Mutating a nanobody against a bacterial RNase

The starting design is a nanobody of 113 residues that sits across a helix and the neighbouring strands of its target, an RNase from the Terrabacteria group. All structures and binding effects described here are computed predictions, with no laboratory measurement behind them.

The target sequence is: MEKDLKFQNITHKKMDFDQVFDHILTFMKKDPLGNYRLMLGTDSQIHPSHTIFITGIVIQRVGKGAWACFCKKLISRKMTTLHERISYETSLTEHIASLFTEDKKNEMIDIILPHIYKGATFTMEGHIDIGSGERNRTRLYVNEMVARIESLGIEPKIKPDSIAASSYANKYTK

The starting nanobody sequence is: DVQLVESGGGLVQPGGSLRLSCAASESISSFFYVAWYRQGPGEQRELVAVIFSNGRTTYADSVKGRFTISRDNAKNMVYLLMSNLRPEDTAVYYCNRGFFGPWGQGTQVTVSS

This is the structural model for those sequences.
């Protein structure tokens, strides 16, 4: 896995992860009493000769906007098997989650800690682009992906509660 | 959704100790933090203690040095060890994972003089 991932949104066309994390901290510091959701997720776009995976990072202040970015991964083949595709999506989300190291988690805790007794909240979520209302064959894939996200120490979300990464790229970060 | 169930409350003399338990139906390590709250008669619910996923803890000033929050990920349990209890600690105690999610029934702690 390439260690020099590049992230983008409409305002910043090329960021490394340290820059992304600084934006997240800045967003949280503007209103430390906020209710925050840090959402990670990957979805895919299948094309005739390749598959594009989009991994999004969103920090939302509930009821008060969001900051978001994304990165892309191109696979030089048409990935048609659902299980392979969703498993790969989950592996990309796992990789992005791993960039939130213990030190980075402590920095986020340090922002909310002085305000947690006044109502500040924070959740870290992994969003999976598939739902429990799917056919029987895909229901097993949902359970597998949920278990993988839980093992990272982040809260899994599935459809309809999950948000597709490409939606965030278009809506908040363009 | 995750169910968090409180237990371990009871009647205790001032200066005594009690350990509350918070049982989870699935992995507690997926939550960024778990917290204990309490609500006394006619009072608003207040945050008492927090344990973060990385093991860091914090306490309300009224309980610092007397209460200890801890967790056992393998058992999906969060604990609140309460020592040197005072009558003002009398309350229904709840555990939850921040702002969201339903409240359980709680567990009553009564410290009688």
């Amino acid at each position: 896995m390439e260690k020099d991932l590049k992230f983008q949104n409409i305002t910043h066309k090329k960021m490394d992860f340290d820059q992304v994390f600084d934006h997240i901290l800045t967003f949280m510091k503007k209103d430390p009493l906020g209710n925050y959701r840090l959402m990670l997720g990957t979805d895919s776009q299948i094309h005739p000769s390749h598959t594009i995976f989009i991994t999004g990072i969103v920090i939302q202040r509930v009821g008060k906007g969001a900051w978001a970015c994304f990165c892309k991964k191109l696979i030089s083949r048409k990935m048609t098997t659902l299980h392979e595709r969703i498993s790969y999506e989950t592996s990309l989300t796992e990789h992005i989650a791993s960039l939130f190291t213990e030190d980075k988690k402590n920095e986020m805790i340090d922002i909310i800690l002085p305000h947690i007794y006044k109502g500040a909240t924070f959740t870290m979520e992994g969003h999976i682009d598939i739902g429990s209302g799917e056919r029987n064959r895909t229901r097993l894939y949902v359970n597998e992906m949920v278990a993988r996200i839980e093992s990272l120490g982040i809260e899994p979300k599935i459809k309809p509660d999950s948000i597709a990464a490409s939606s965030y790229a278009n809506k908040y970060t363009k | 959704d995750v169910q968090l169930v409180e237990s371990g409350g009871g009647l205790v003399q001032p200066g005594g100790s009690l350990r509350l338990s918070c049982a989870a139906s699935e992995s507690i390590s997926s939550f960024f933090y778990v917290a204990w709250y309490r609500q006394g008669p006619g009072e608003q619910r207040e945050l008492v203690a927090v344990i973060f996923s990385n093991g860091r803890t914090t306490y309300a000033d009224s309980v610092k040095g007397r209460f200890t929050i801890s967790r056992d990920n393998a058992k999906n349990m969060v604990y609140l060890l309460m020592s040197n209890l005072r009558p003002e600690d009398t309350a229904v105690y709840y555990c939850n994972r921040g702002f969201f999610g339903p409240w359980g029934q709680g567990t009553q702690v009564t410290v009688s003089s």

Residues are numbered sequentially along each chain, without an antibody numbering scheme. The target helix presents a largely hydrophobic surface made of Ile109, Ile112, Leu113, Ile116 and Tyr117. The binder covers it with Phe32 and Tyr33 from its first binding loop, CDR1, with Val50, Phe52 and Thr58 from CDR2, and with framework residues Leu47 and Ala60. Polar contacts surround this patch. Binder Ser30 makes a backbone hydrogen bond with target Glu155, while binder Arg56 and Arg97 form salt bridges with target Asp110 and Glu155, respectively. Each round mutates the working design, meaning the best binder so far, and is judged against it.

Round 1 changes Phe32 to Glu, Thr58 to Ile, Tyr59 to Phe and Arg97 to Gly, and predicted affinity falls sharply. The model cannot place the variant reliably, so only the old contacts offer clues. Binder Phe32 rests against target Ile109 and Phe122, probably a poor environment for a carboxylate, and glycine cannot replace the Arg97 salt bridge. No single mutation can take the blame.

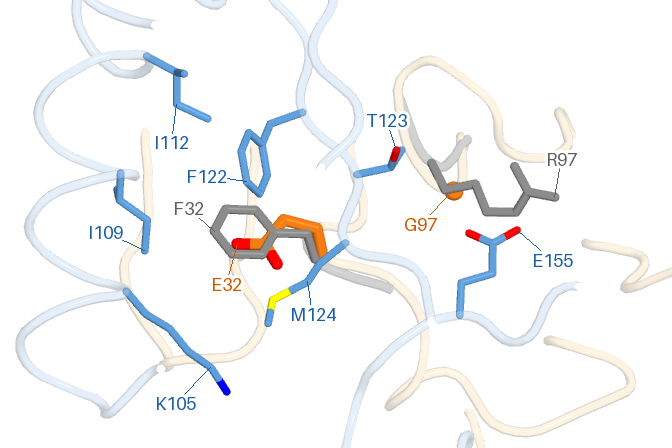
Phe32 to Glu and Arg97 to Gly, overlaid on the earlier pose near target Ile109, Phe122 and Glu155, with old side chains gray, new ones orange and target residues blue. Dashes in these pictures mark polar contacts in a single prediction; the text counts only contacts that most of the models share.

Round 2 changes only Phe32 to Leu, and the variant is far less likely to bind, by the model. No dependable binding geometry remains. Leucine is still hydrophobic, so the surface around target Ile109 and Phe122 seems to need the size or flat shape of the ring as well.

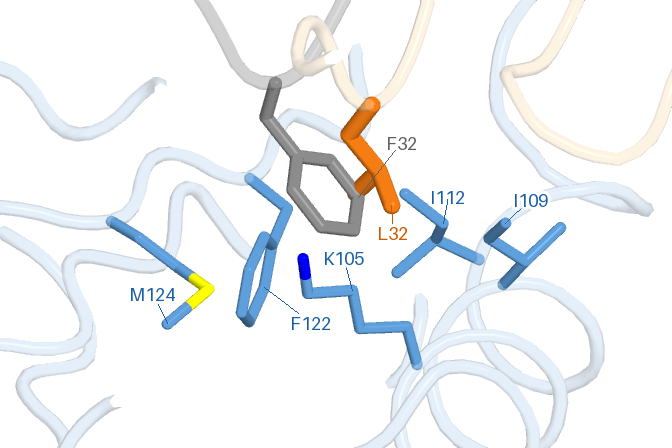
Phe32 to Leu beside target Ile109, Ile112 and Phe122.

Round 3 combines Glu26 to Asp, Phe32 to Leu, Tyr33 to Arg and Tyr59 to Val, and is far inferior by the score. Its placement is uncertain. Leu32 may be explanation enough, but the variant also swaps the ring lying on target Ile116 for a charged group, and keeps a negative charge at the position near target Glu150.

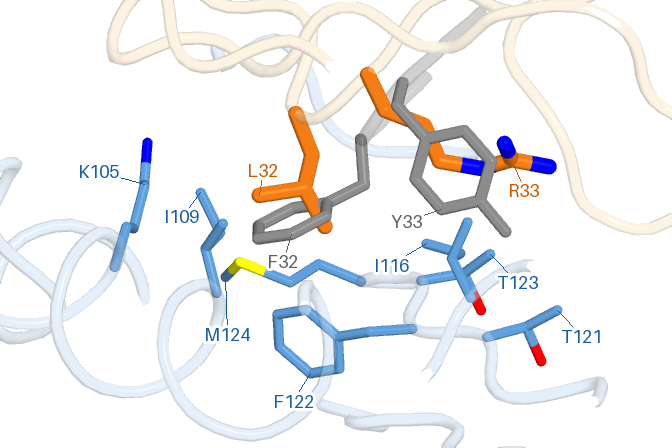
Phe32 to Leu and Tyr33 to Arg with target Ile109, Ile116 and Phe122.

Round 4 takes Ile28 to Ser, Phe32 to Ile, Asn54 to Asp and Arg56 to Tyr, giving what is expected to be a much weaker binder. The model finds no convincing fit. The Phe32 ring is gone again, along with the binder side chains that hydrogen-bond to target Asn106 and pair with Asp110. Any of these losses could contribute.

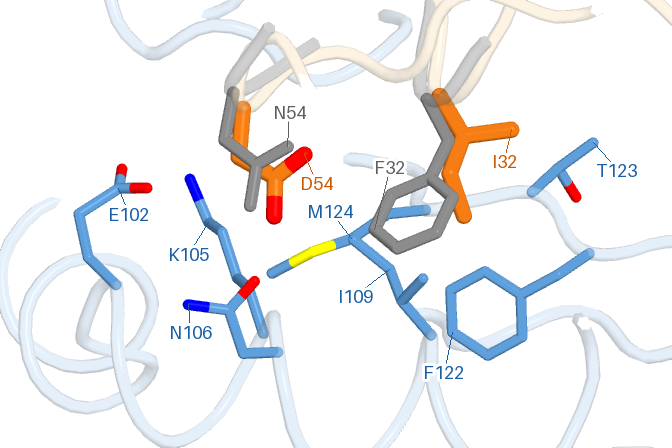
Phe32 to Ile and Asn54 to Asp, overlaid on the earlier pose near target Asn106, Ile109 and Phe122.

Round 5 changes Ser30 to Met, and predicted affinity is about unchanged. Methionine keeps the packing on target Glu150 and the backbone hydrogen bond with Glu155, and adds packing on the latter. A bond between backbones needs no particular side chain, which may explain the tolerance. Serine stays.

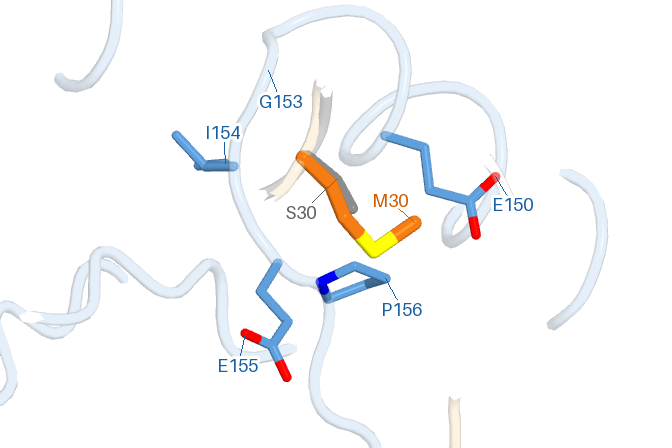
Ser30 to Met alongside target Glu150, Ile154 and Glu155.

Round 6 brings together Tyr33 to Asn, Val50 to Leu, Phe52 to Met and Arg56 to Lys, a set expected to hurt badly. The original residues collectively cover target Ile109, Ile112, Leu113 and Ile116, whereas the variant has no trustworthy placement. Removing two rings plausibly spoils the fit against the helix, though the individual effects cannot be separated.

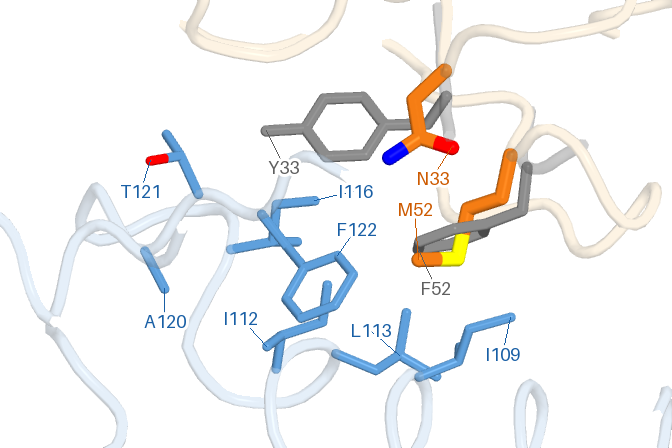
Phe52 to Met and Tyr33 to Asn, overlaid on the earlier pose near target Ile109, Leu113 and Ile116.

Round 7 changes Tyr59 to His, and the variant is more likely to bind, by the model. Either residue hydrogen-bonds to target Tyr117 through its backbone, so the direct contact does not explain the gain. The benefit may be indirect: binder Thr58 gains a hydrogen bond to that tyrosine, and binder Phe100 now touches target Arg37 and Thr123. His59 enters the working design.

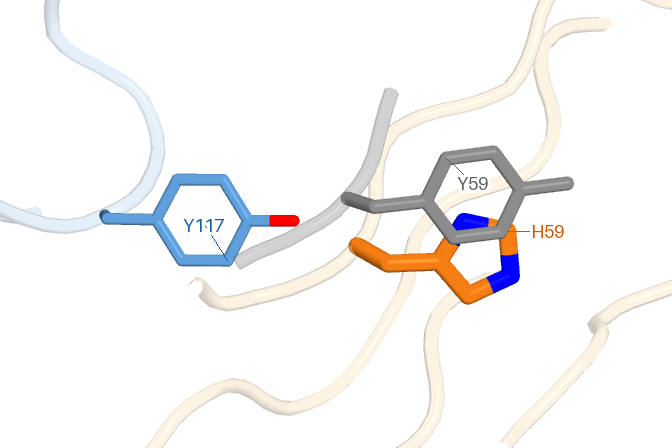
Tyr59 to His next to target Tyr117.

Round 8 changes Val50 to Ala, and predicted affinity falls. Valine sits against target Ile116, which alanine's lone methyl group hardly reaches. The shorter side chain probably leaves a gap in the hydrophobic packing, and valine is retained.

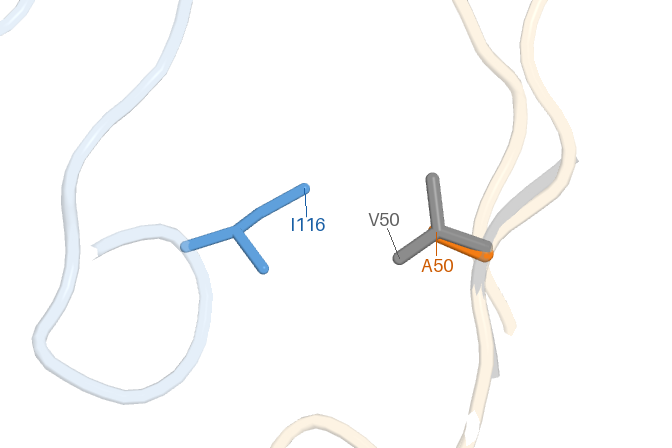
Val50 to Ala facing target Ile116.

Round 9 tests Tyr33 to Arg alone, and the result is expected to be a far weaker binder. Tyrosine lays its ring against target Ile116, but with arginine the model cannot settle on a complex. A flexible, charged side chain appears to be a poor cover for this nonpolar surface.

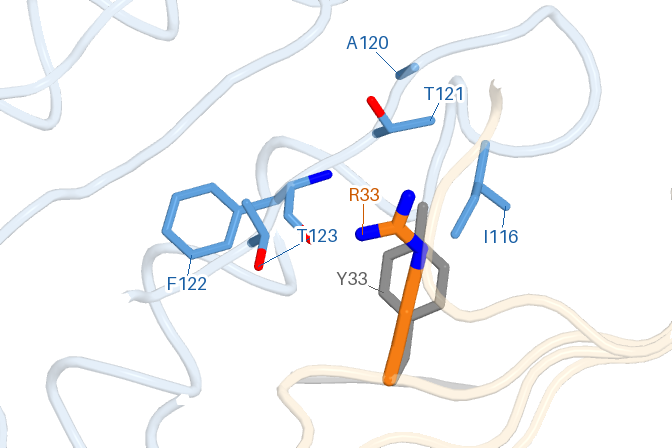
Tyr33 to Arg, overlaid on the earlier pose near target Ile116 and Phe122.

Round 10 changes Phe52 to Leu and is far inferior by the score. In the working design the ring spans target Ile109 and Leu113, a helical turn apart. The leucine variant cannot be positioned with confidence, suggesting that, as at binder position 32, a smaller hydrophobic group is not enough.

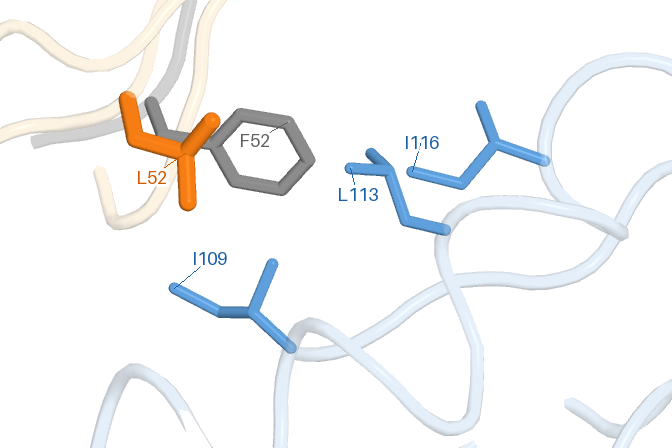
Phe52 to Leu with target Ile109, Leu113 and Ile116.

Round 11 takes Asn54 to Asp, Thr58 to Asn, His59 to Tyr and Phe99 to Arg, and predicted affinity falls steeply. The set undoes round 7 and alters side chains that meet target Asn106, Leu113 and Tyr117. It also puts a charge in place of the ring touching target Asn35 and Thr121. Without a reliable structure, the main cause remains open.

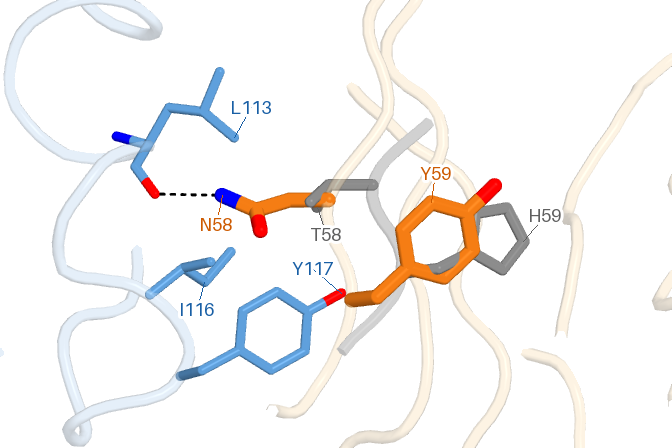
Thr58 to Asn and His59 to Tyr near target Leu113, Ile116 and Tyr117.

Round 12 changes Ser53 to Phe, which is expected to help. Serine makes no consistent contact, whereas the ring reaches target Glu102, Lys105 and Ile109. Glutamate and lysine have hydrocarbon stems beneath their charged tips, so the gain plausibly comes from extending nonpolar packing along the helix. Phe53 is carried forward with His59.

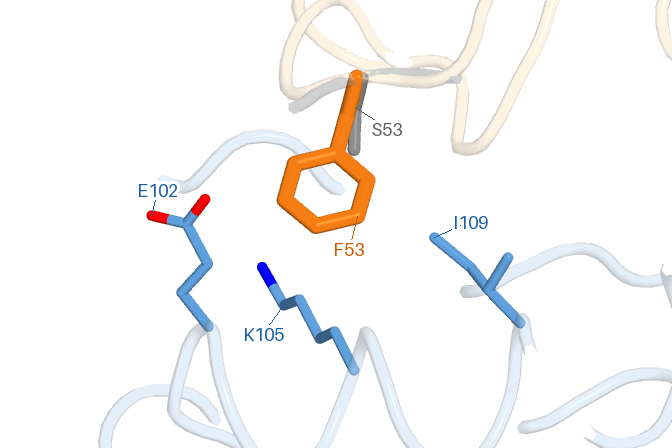
Ser53 to Phe beside target Glu102, Lys105 and Ile109.

Round 13 combines Thr58 to Val, Arg97 to Gly, Gly98 to Val and Phe100 to Ser, and the variant is much less likely to bind, by the model. No clear arrangement emerges. The mutations remove a hydroxyl next to target Tyr117, the charge paired with target Glu155, and a ring lying across target residues including Asn35, Arg37 and Val62. Moving the glycine may also reshape CDR3.

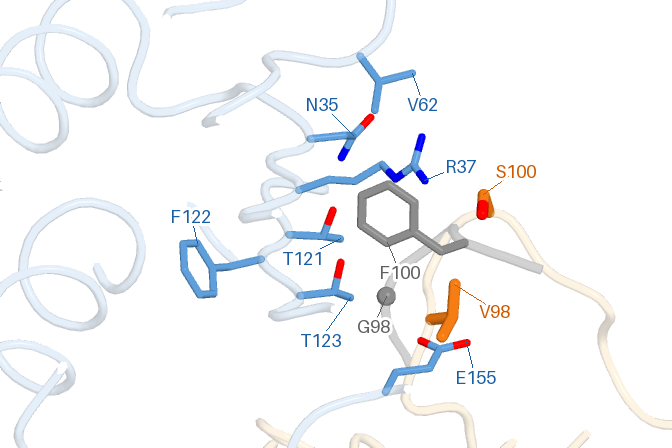
Phe100 to Ser and Gly98 to Val with target Asn35, Arg37, Val62 and Thr121.

Round 14 changes Phe99 to Tyr and is about level by the score. The ring stays on target Thr121 and now also touches Asn35. This spot seems to accept a hydroxyl without rewarding it, so the working design keeps phenylalanine.

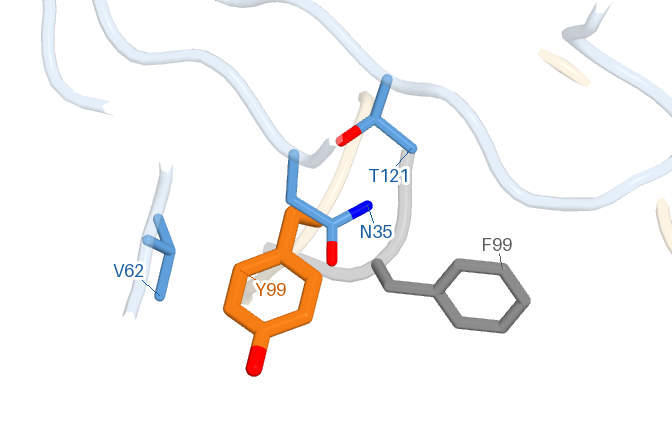
Phe99 to Tyr near target Asn35, Val62 and Thr121.

Round 15 changes Ser27 to Ala, which is expected to make little difference. Serine has no stable contact and alanine only grazes target Glu150, so there is probably little here to gain or lose. The mutation is not kept.

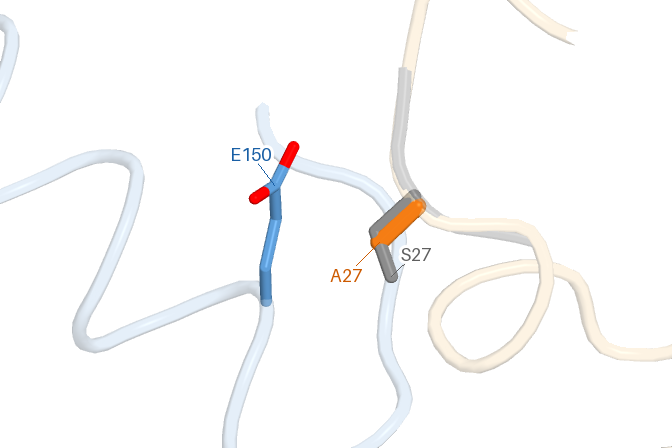
Ser27 to Ala near target Glu150.

Round 16 changes Thr58 to Asp, and predicted affinity holds roughly steady. Aspartate preserves the packing on target Leu113 and Tyr117 and the hydrogen bonding to the latter, plausibly because a carboxylate is a good partner for a tyrosine hydroxyl. Elsewhere, binder Phe32 picks up target Met108 while binder Phe100 leaves target Thr123. The working design is unchanged.

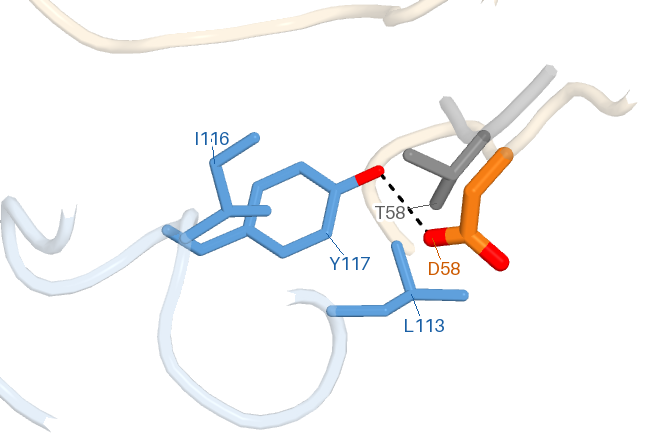
Thr58 to Asp with target Leu113, Ile116 and Tyr117.

Round 17 takes Ser30 to Val, Arg56 to Val, Thr58 to Asp and Phe100 to Tyr, and is superior by the score. Binder Val30 keeps the backbone bond to target Glu155 and adds packing there. Binder Asp58 retains a hydrogen bond to target Tyr117, though the backbone one is lost, and binder Tyr100 covers a narrower patch at target Asn35 and Val62. Binder Val56 gives up all of arginine's contacts, so the salt bridge to target Asp110 appears dispensable in this setting.

Unmutated residues adjust too. Binder Tyr33 and Gly98 gain hydrogen bonds to the backbone of target Phe122, and binder Phe32 reaches target Ile112, while binder Phe53 and Ala60 lose packing on target Glu102 and Tyr117, respectively. Closer pairing with the target strand may outweigh the losses, but no one mutation can be credited. All four join the working design.

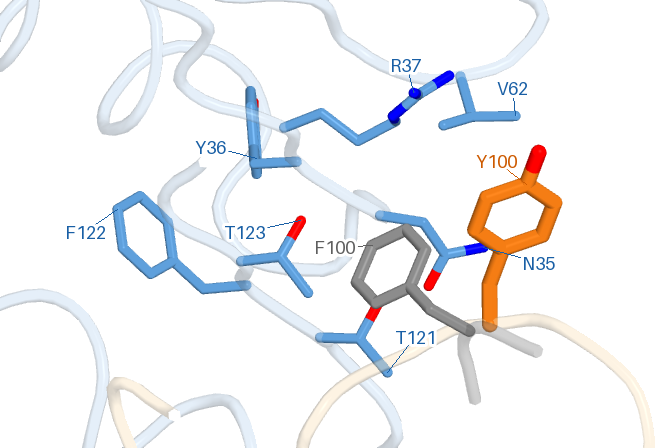
Phe100 to Tyr among target Asn35, Arg37, Val62 and Thr123.

Round 18 combines Tyr33 to Asn, Asp58 to Glu, Gly98 to Arg and Tyr100 to Phe, and is expected to give a much weaker binder. The nanobody shifts on the target. Its Asn33 still bonds to the backbone of target Phe122 but lacks the ring's packing, and its Glu58 loses the hydrogen bond to target Tyr117. Binder Arg98 and Phe100 make no lasting contact, and binder Val30 slips off target Glu150 and Ile154. New packing by binder Phe32, Phe52 and Phe53 apparently cannot compensate, and the variant is set aside.

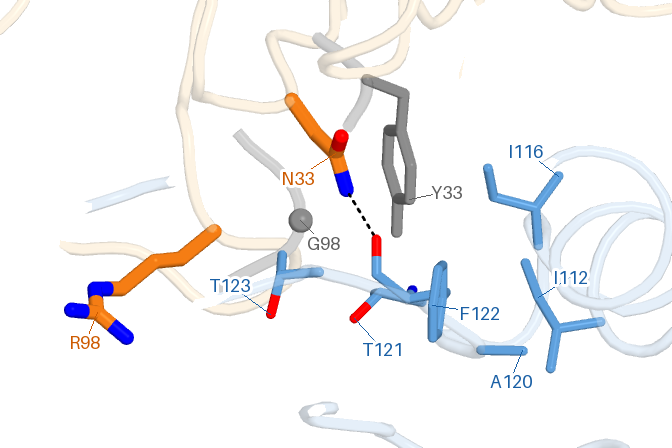
Tyr33 to Asn and Gly98 to Arg near target Ile116, Thr121 and Phe122.

The best design overall comes from round 17 and carries Ser30 to Val, Ser53 to Phe, Arg56 to Val, Thr58 to Asp, Tyr59 to His and Phe100 to Tyr. Its interface is modelled with confidence, and it is expected to be a far stronger binder than the starting design.

Its sequence is: DVQLVESGGGLVQPGGSLRLSCAASESISVFFYVAWYRQGPGEQRELVAVIFFNGVTDHADSVKGRFTISRDNAKNMVYLLMSNLRPEDTAVYYCNRGFYGPWGQGTQVTVSS

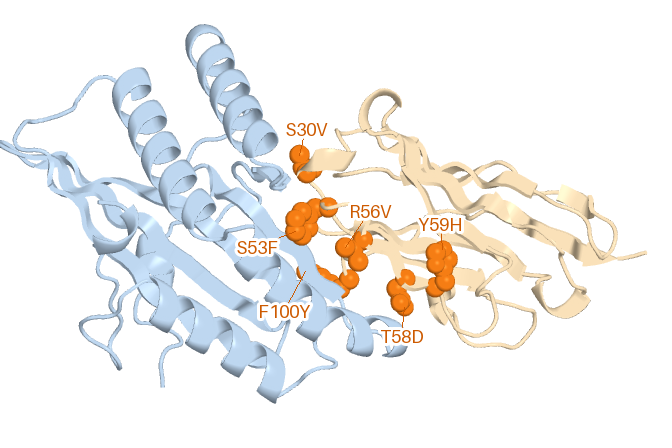
The whole final complex, with the target pale blue, the binder pale orange and side chains that differ from the start as orange spheres.

For this target, the predictions chiefly favor aromatic coverage of the helix from Ile109 to Ile116 and of nearby Phe122. Binder Phe32, Tyr33 and Phe52 carry that interface, Val50 supplies useful bulk against target Ile116, and a phenylalanine at binder position 53 extends the packing toward target Lys105. Near target Tyr117, the predictions favor a short hydrogen-bonding residue, threonine or aspartate, at binder position 58, and histidine over tyrosine at 59.

Along the strands, the favored design makes backbone hydrogen bonds from binder positions 30 and 98 to target Glu155 and Phe122. Binder position 30 accepts varied side chains, and 99 and 100 accommodate phenylalanine or tyrosine. Keeping binder Arg97 and Gly98 looks prudent, although neither is tested alone. The clearest things to avoid in the binder, according to the predictions, are leucine in place of the rings at 32 or 52, arginine at 33, and shortening Val50 to alanine.